# Designing a minibinder for a Paenibacillus LuxR-family regulator

The target is a two-component transcriptional regulator of the LuxR family from Paenibacillus.

Target sequence: MIKVVVADAHRIVNEGVKLILEREAEIEVIGDAAAAQELIELCGRLQPCIALVDAFVLKEGGGVEVVRQLRTKHPATKIIIFTSCTDAGCMLQAIQSGASGYILKDIHPRELVLTIKSVAAGLSIMDKQAMRSFTEQAGISLAAVYERQISPDPGLTDREVSIIRHIVEGMENREIARSLFMSEGTIKNTVSGILRKLDLRDRIQLVVFAIRNGLA

Starting binder: MSLEELHKILFGEEFIEEVLRKLEKSPPEKRVSENMVVYVGRVGGYNLLVIVFIEENGEATLFIFDLGSDEDSPIVHVKTVKVPDAEPFRRNQ

Backbone model:
């Protein structure tokens, strides 16, 4: 059960988030706040897993300072900023404050739920629209960055692809060797060659690469 | 394997060390200010954007964003790394 407190000076936002999240069996909204000091005290009493906060509209000012205070006083509580601010300055202040997430309010409810679950699992999340706004202000085109991404054809043989698939299934070199009627030494050398060909450092990176690129 | 599990594997200490080594040898995509530098590049098959903040105490804080391959995905995963020596990031102009 992921226990959440919601904090926004606009009470209608707090009620709307409660409605969105009540459909989720794994998530429970256990309180809300409209002011920064109220939020800090609430987190002390209820010790939520997550505080979902629009730091930029909370009463009593301070902007992202409430995030720093929460991290100091309640370090077990992870903080997601949930805001309508698209200015690059807001995003930068948020990430420098140590928030675990920065999500715009126009995000789809499904993505808010996913973000809460991901942050609870120890990840940090950024809304890509906010990232896009930052990069545009910095003179960096995300579209150009994605265009520069090369989808290389690494020239993998059918044998190499087969070995990769066995690795993704969790097989050790000895098991792969038995399955493919090859020596364990040949498997080891082939895996090393695959790693060099793909510019990967180890077997774990190979598993991740294979999954992300549809080889498994 | 869930996306969460993949990100935990990806952003382990060895991968972060590889990112740091490549940043030391790479020109920045953009120097936004004296104390903020942005890098873009591929490491271990991943498309990354890194924001580096050079702190007053001589350390650096890095925000490593996994851009993924899908420009239309609504969210980006990020990892924060503190580095004790900011000097490699100061001389990239």
């Amino acid at each position: 059960m992921i226990k959440v407190v919601v904090a926004d000076a606009h009470r209608i936002v707090n009620e709307g988030v409660k409605l969105i999240l009540e459909r989720e069996a794994e998530i429970e909204v256990i309180g809300d706040a409209a002011a920064a000091q109220e939020l800090i005290e609430l987190c002390g009493r209820l010790q939520p897993c997550i505080a979902l906060v629009d730091a930029f509209v909370l009463k009593e000012g301070g902007g992202v300072e409430v995030v720093r205070q929460l991290r100091t006083k309640h370090p077990a509580t992870k903080i997601i900023i949930f805001t309508s601010c698209t200015d690059a300055g807001c995003m930068l202040q948020a990430i420098q404050s140590g928030a675990s997430g920065y999500i715009l309010k126009d995000i789809h409810p499904r993505e808010l739920v996913l973000t809460i679950k991901s942050v609870a699992a120890g990840l940090s999340i950024m809304d890509k629209q906010a990232m896009r706004s930052f990069t545009e202000q910095a003179g960096i085109s995300l579209a150009a960055v994605y265009e520069r991404q090369i989808s290389p054809d690494p020239g993998l043989t059918d044998r190499e692809v087969s070995i990769i698939r066995h690795i993704v299934e969790g097989m050790e070199n000895r098991e792969i060797a038995r399955s493919l009627f090859m020596s364990e030494g040949t498997i080891k050398n082939t895996v090393s060659g695959i790693l060099r060909k793909l510019d990967l450092r180890d077997r774990i990176q190979l598993v991740v690469f294979a999954i992300r690129n549809g080889l498994a | 394997m869930s996306l969460e599990e993949l990100h935990k594997i990806l952003f382990g200490e060895e991968f972060i060390e590889e990112v740091l080594r490549k940043l030391e040898k790479s020109p920045p995509e953009k120097r936004v200010s004296e104390n903020m530098v942005v890098y873009v590049g591929r490491v271990g098959g991943y498309n990354l954007l890194v924001i580096v903040f050079i702190e007053e105490n001589g350390e650096a804080t890095l925000f490593i964003f996994d851009l993924g391959s899908d420009e239309d995905s609504p969210i980006v995963h990020v990892k924060t790394v503190k580095v004790p020596d900011a000097e490699p990031f100061r001389r990239n102009q």

All structures and outcomes here are computed, not measured in an assay.

## Strand 5 and the central sheet

Q: Is predicted binding tighter or looser after the binder edits V38I, P74S and V78F?

A: Tighter. On strand 5, F78 keeps valine's backbone hydrogen bond and packing with target S124, and also reaches I95, I125 and M126. On strand 2, I38 still rests on target F134 and I140. Loop residue S74 keeps its backbone bond with target K128 and trades packing on E111 for a hydrogen bond. Wider nonpolar coverage by F78 may help, but no edit is isolated. All three carry forward in the current lead.

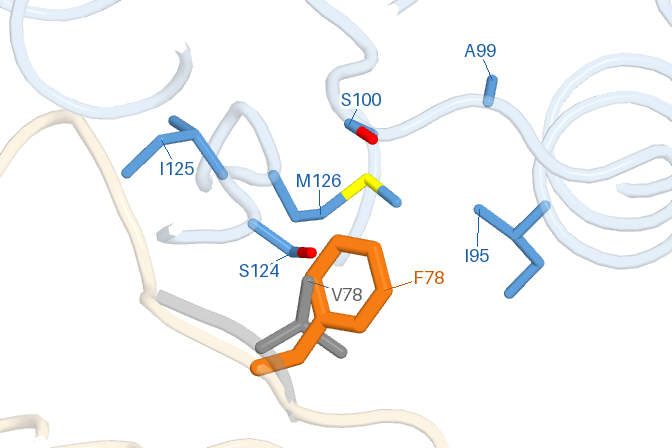
V78F beside target I95, S124, I125 and M126, with the old side chain gray, the new one orange and target residues blue. The close-ups each come from a single predicted structure, whose polar contacts are dashed; the text goes by what most predictions agree on, which may be fewer bonds.

Q: Is predicted binding increased, decreased or unchanged by G44S?

A: Essentially unchanged. This loop glycine only grazes target D199, L200 and Q205. Serine brushes those and R201 without forming a hydrogen bond, which may be why it adds little. G44 stays.

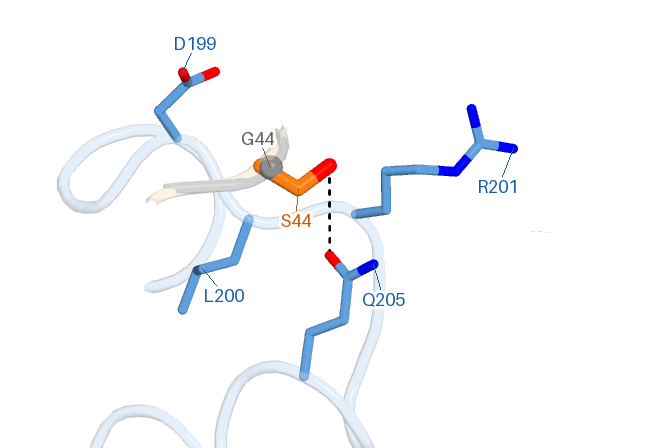
G44S near target D199, L200, R201 and Q205.

Q: Is V76L predicted to be affinity-enhancing, affinity-reducing or affinity-neutral?

A: Affinity-enhancing. Like valine, leucine on strand 5 pairs its backbone with target M126 and lies against K128 and M131. The partners alone do not explain the gain, though the longer side chain may fill the space better. The nearby loop also shifts: binder D70 takes over a salt bridge to target R132 from E71 and meets Y146, while binder S69 replaces D70 in bonding to K128. V76L joins the current lead.

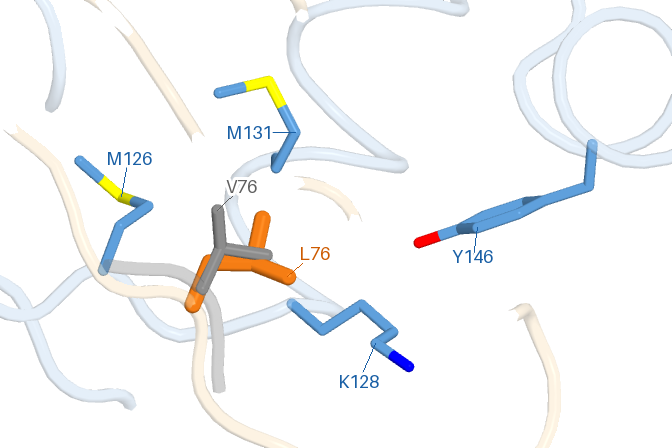
V76L with target M126, K128, M131 and Y146.

## Helix 1, the sheet and the loop before strand 5

Q: Is H7N expected to make the binder stick better?

A: No, predicted binding stays roughly where it was. Histidine on helix 1 skims target L123, and asparagine sits more closely against it. A small polar amide probably gains little from a leucine surface. H7 stays.

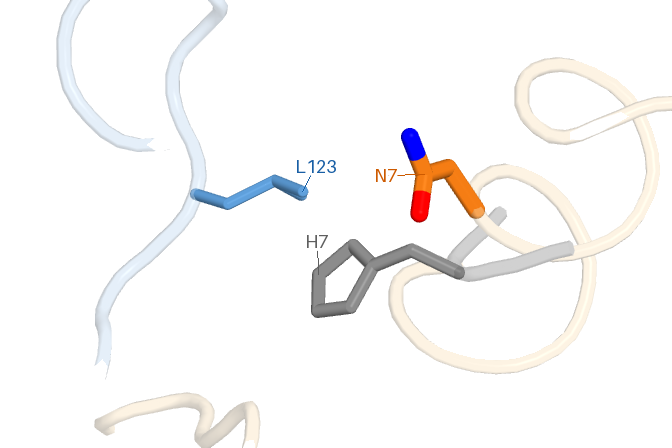
H7N beside target L123.

Q: Is a variant with Y46F, S69P and E71D worth synthesizing for tighter binding?

A: Probably not; predicted binding looks unchanged. On strand 3, F46 covers target V208 and R212 as tyrosine does, suggesting the hydroxyl is dispensable. In the loop, P69 preserves the backbone bond to target K128. D71 adds a salt bridge and a backbone bond to that lysine, where E71 has no lasting contact. However, binder S73 loses its bond to K128 and D70 its bridge to target R132, so the changes may cancel. None is kept.

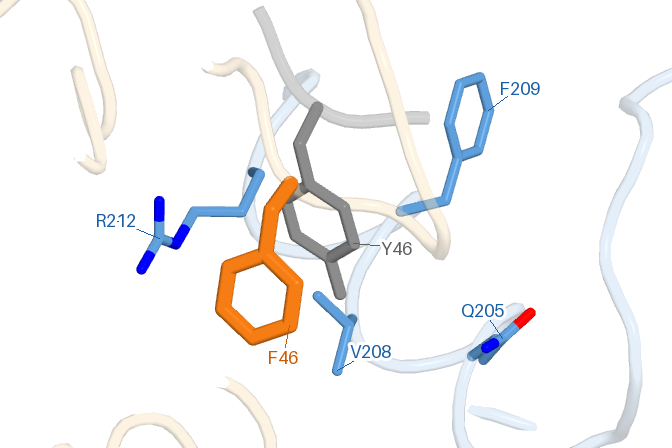
Y46F with target Q205, V208, F209 and R212.

Q: Do G41T, E71D and H77A leave the target bound more firmly than the current lead does?

A: No, about as firmly in the prediction. Position 41 on strand 2 and loop position 71 have no stable target partner before or after. On strand 5, H77 lies against target L123 and I125, whereas alanine only grazes S124 and I125. The ring seems dispensable, at least in this combination. The current lead stands.

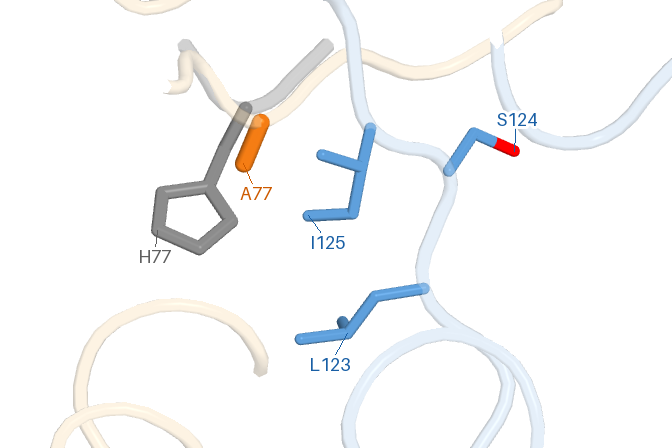
H77A near target L123, S124 and I125.

Q: Is predicted binding tighter or looser after E71D alone?

A: Neither, really. The shorter acid forms a salt bridge with target K128 that glutamate does not, but binder S69 loses its backbone bond to the same lysine. The loop appears to exchange one polar contact for another. E71 stays.

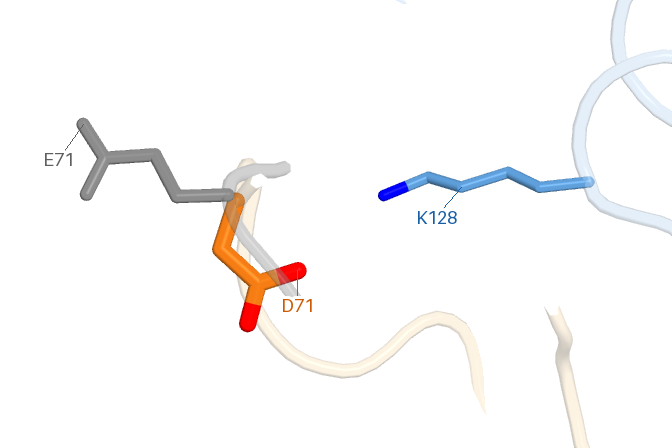
E71D beside target K128.

## The face of the sheet and its flanks

Q: Is predicted binding increased, decreased or unchanged by E18M, F65M and L67S together?

A: Decreased. On helix 2, M18 loses glutamate's salt bridge to target R201, though it also removes a like-charge approach to D199. On strand 4, F65 spans target M126 and M131, while methionine reaches only M126. Loop residue S67 still touches and hydrogen-bonds to target Y146 but gives up leucine's packing on L142. Thinner nonpolar coverage and the lost bridge are both plausible causes, and this variant cannot separate them. All three edits are dropped.

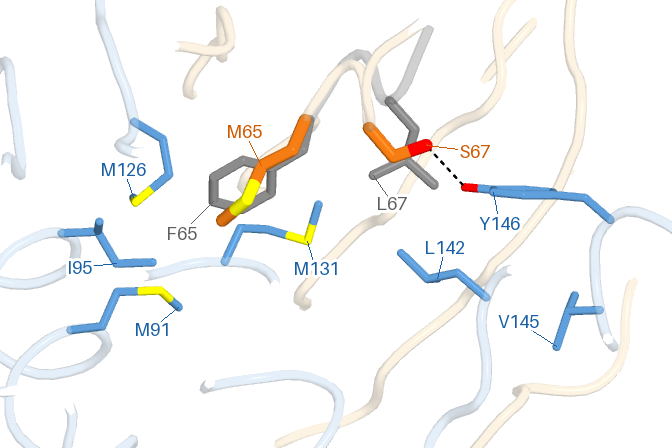
L67S and F65M with target M126, M131, L142 and Y146.

Q: Is V40A predicted to be affinity-enhancing, affinity-reducing or affinity-neutral?

A: Affinity-neutral. Alanine on strand 2 still meets target V145, so a single methyl group may be enough for this contact. V40 stays.

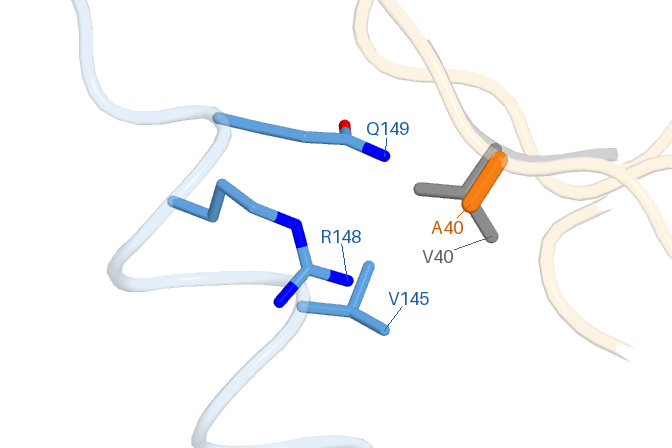
V40A near target V145, R148 and Q149.

Q: Is D66E expected to make the binder stick better?

A: No, predicted binding is about the same. Either acid at this strand 4 position forms a salt bridge with target R212. The arginine's flexible side chain can probably accommodate both lengths. D66 stays.

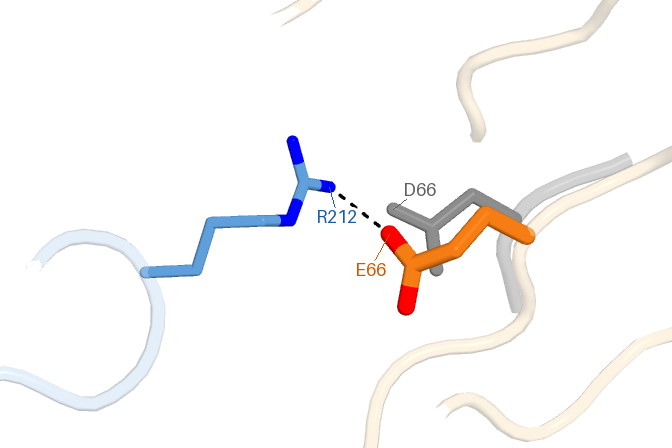
D66E beside target R212.

Q: Is the F53L variant worth synthesizing for tighter binding?

A: Probably not; predicted binding hardly moves. Leucine on strand 3 rests against target L92 and Q96, just as phenylalanine does. A sizeable nonpolar side chain appears sufficient here, with no need for a ring. F53 stays.

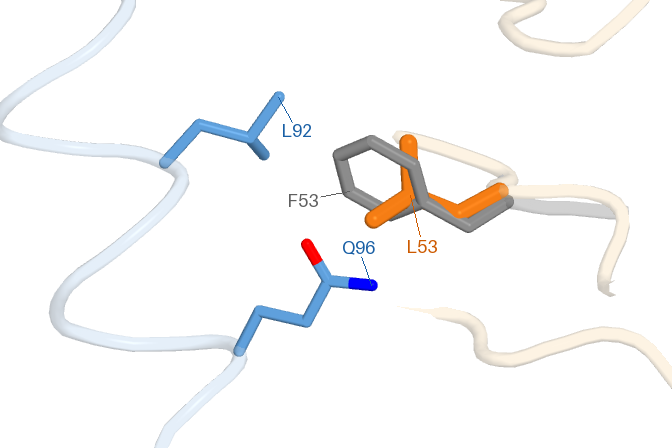
F53L with target L92 and Q96.

Q: Do E29M, D72S and F78L leave the target bound more firmly than the current lead does?

A: No, less firmly in the prediction. On strand 1, M29 still lies on target I140 but cannot make glutamate's salt bridge with R148. Loop position 72 has only glancing contacts as either residue. L78 keeps its backbone bond and packing with target S124 but loses I125 and M126, leaving it with the partners of the original valine. This fits a preference for phenylalanine, although the lost bridge could also be responsible. None of the edits is kept.

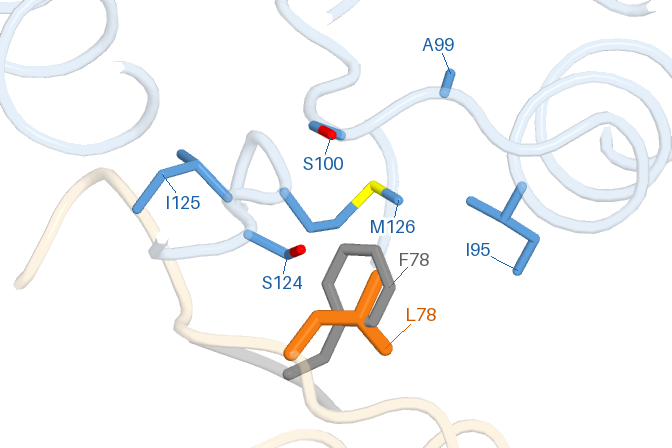
F78L with target I95, S124, I125 and M126.

## The helices and the edges of the sheet

Q: Is predicted binding tighter or looser after L3V?

A: Neither, really. This helix 1 position makes no sustained target contact as leucine or valine, so shortening it probably costs no packing. L3 stays.

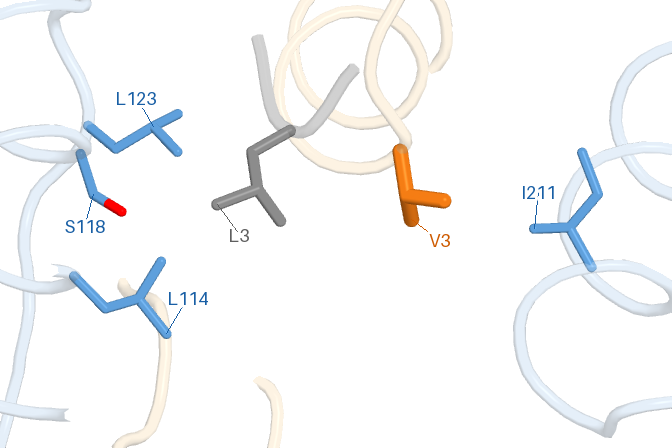
L3V with target L114, S118, L123 and I211.

Q: Is predicted binding increased, decreased or unchanged by L3M?

A: Essentially unchanged. The longer, more flexible methionine also finds no stable partner. Together with valine, it suggests that position 3 lies outside the working interface. L3 stays again.

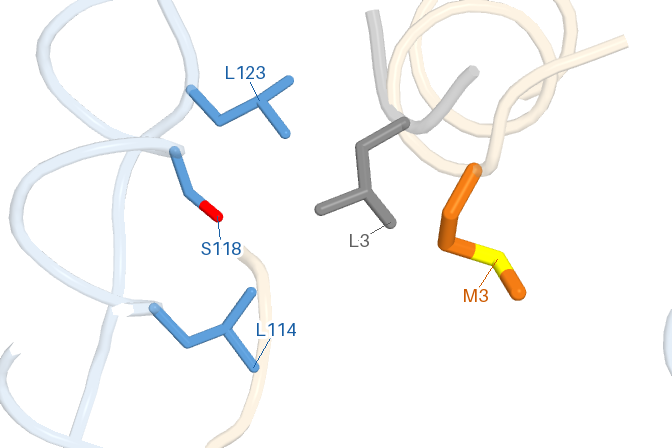
L3M with target L114, S118 and L123.

Q: Is G44L predicted to be affinity-enhancing, affinity-reducing or affinity-neutral?

A: Affinity-neutral. Glycine only brushes target D199 and L200, while leucine settles against Q205. Neighbouring binder G45 loses its backbone bond with D199, which may offset the new contact. As with serine, a side chain at this largely polar edge brings no clear benefit. G44 stays.

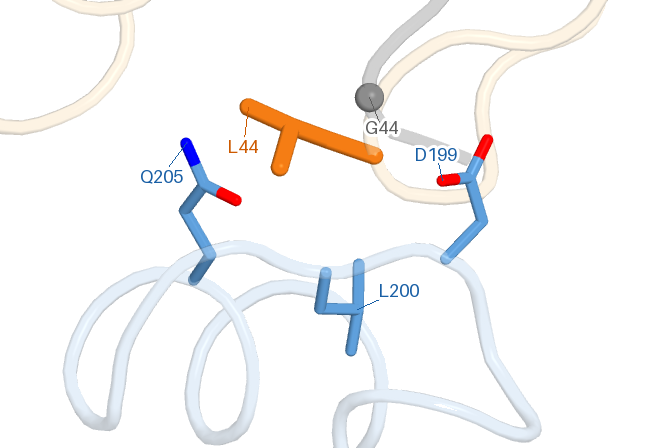
G44L near target D199, L200 and Q205.

Q: Is E14Q expected to make the binder stick better?

A: No, predicted binding stays roughly level. Glutamate on helix 2 only skims target R201, and glutamine skims R201 and D202. With no salt bridge to lose, removing the charge seems to matter little. E14 stays.

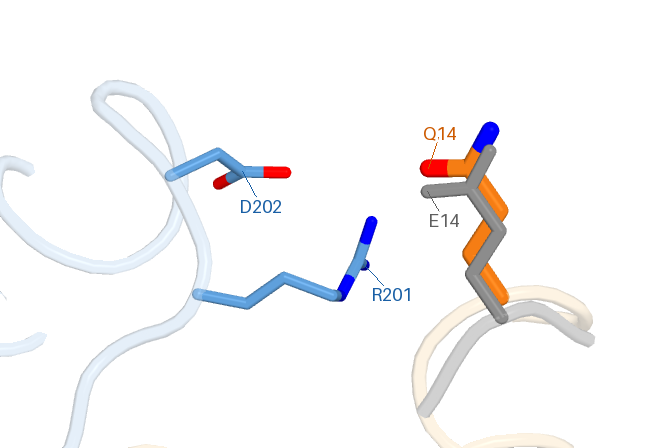
E14Q near target R201 and D202.

Q: Is a variant with G44A, L49E and I75W worth synthesizing for tighter binding?

A: No, it is predicted to bind worse. Loop residue A44 touches the target only lightly, like glycine. On strand 3, E49 keeps leucine's contact with target M131 and adds a hydrogen bond to T135, but puts a charge against a nonpolar side chain. On strand 5, W75 retains target I125 and loses L114, suggesting a poorer fit than isoleucine. Binder L67, S69 and D70 also lose polar contacts. Since position 44 tolerates serine and leucine, L49E and I75W are the likelier causes, though neither is isolated. The current lead stands.

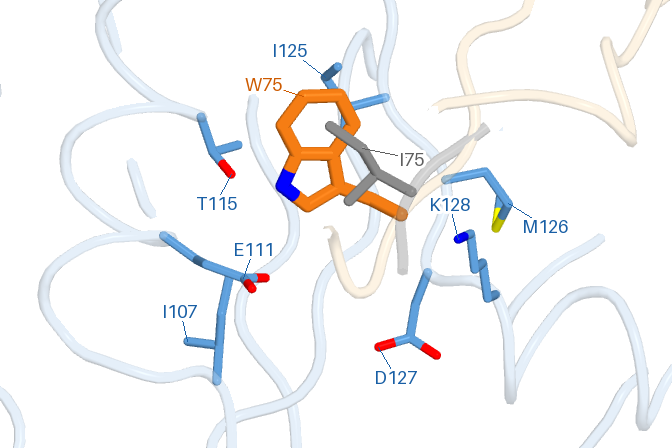
I75W with target I107, E111, T115 and I125.

## The whole interface

The best design carries V38I, P74S, V76L and V78F. It is predicted to bind far better than the starting binder, and its modelled interface is confident.

Final binder: MSLEELHKILFGEEFIEEVLRKLEKSPPEKRVSENMVIYVGRVGGYNLLVIVFIEENGEATLFIFDLGSDEDSSILHFKTVKVPDAEPFRRNQ

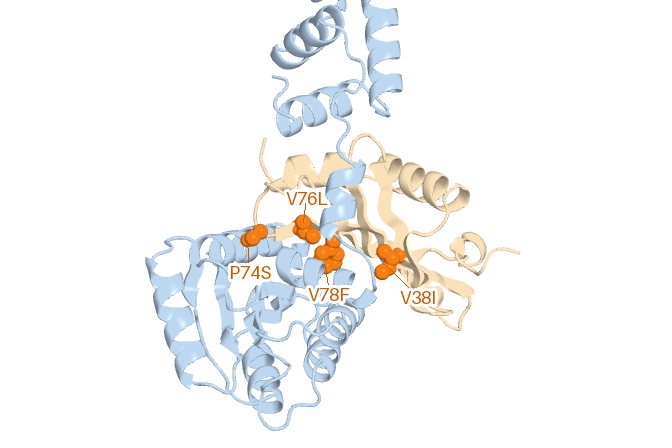
The final complex, with the target pale blue, the binder pale orange and the side chains that differ from the start as orange spheres.

The predictions favor a binder whose strand 5 pairs with the target's strand at S124 to M126, with backbone bonding continuing to K128. Along that edge they favor isoleucine at binder position 75, leucine at 76 and phenylalanine at 78. Only V76L shows a gain on its own; the support for I75 and F78 comes from combined edits.

The rest of the modelled interface is largely nonpolar. Binder L49 and F65 cover target M131, I38 and I51 meet F134, and L67 lies on L142 and Y146. Acids around this surface pair with target arginines: binder E18 with R201, E29 with R148, D66 with R212 and D70 with R132. Either acid serves at 66. The conservative edits tried at binder positions 40 and 53, and the substitutions at 3, 7, 14 and 71, offer no clear predicted gain, nor do serine or leucine at 44.

The predictions disfavor combinations that reduce packing at binder positions 65, 67 or 78 while removing an outer salt bridge, or that put a charge at 49 alongside a bulky ring at 75. An extra polar contact is not enough by itself. What the predictions favor most is well-fitted nonpolar side chains on an intact strand pairing.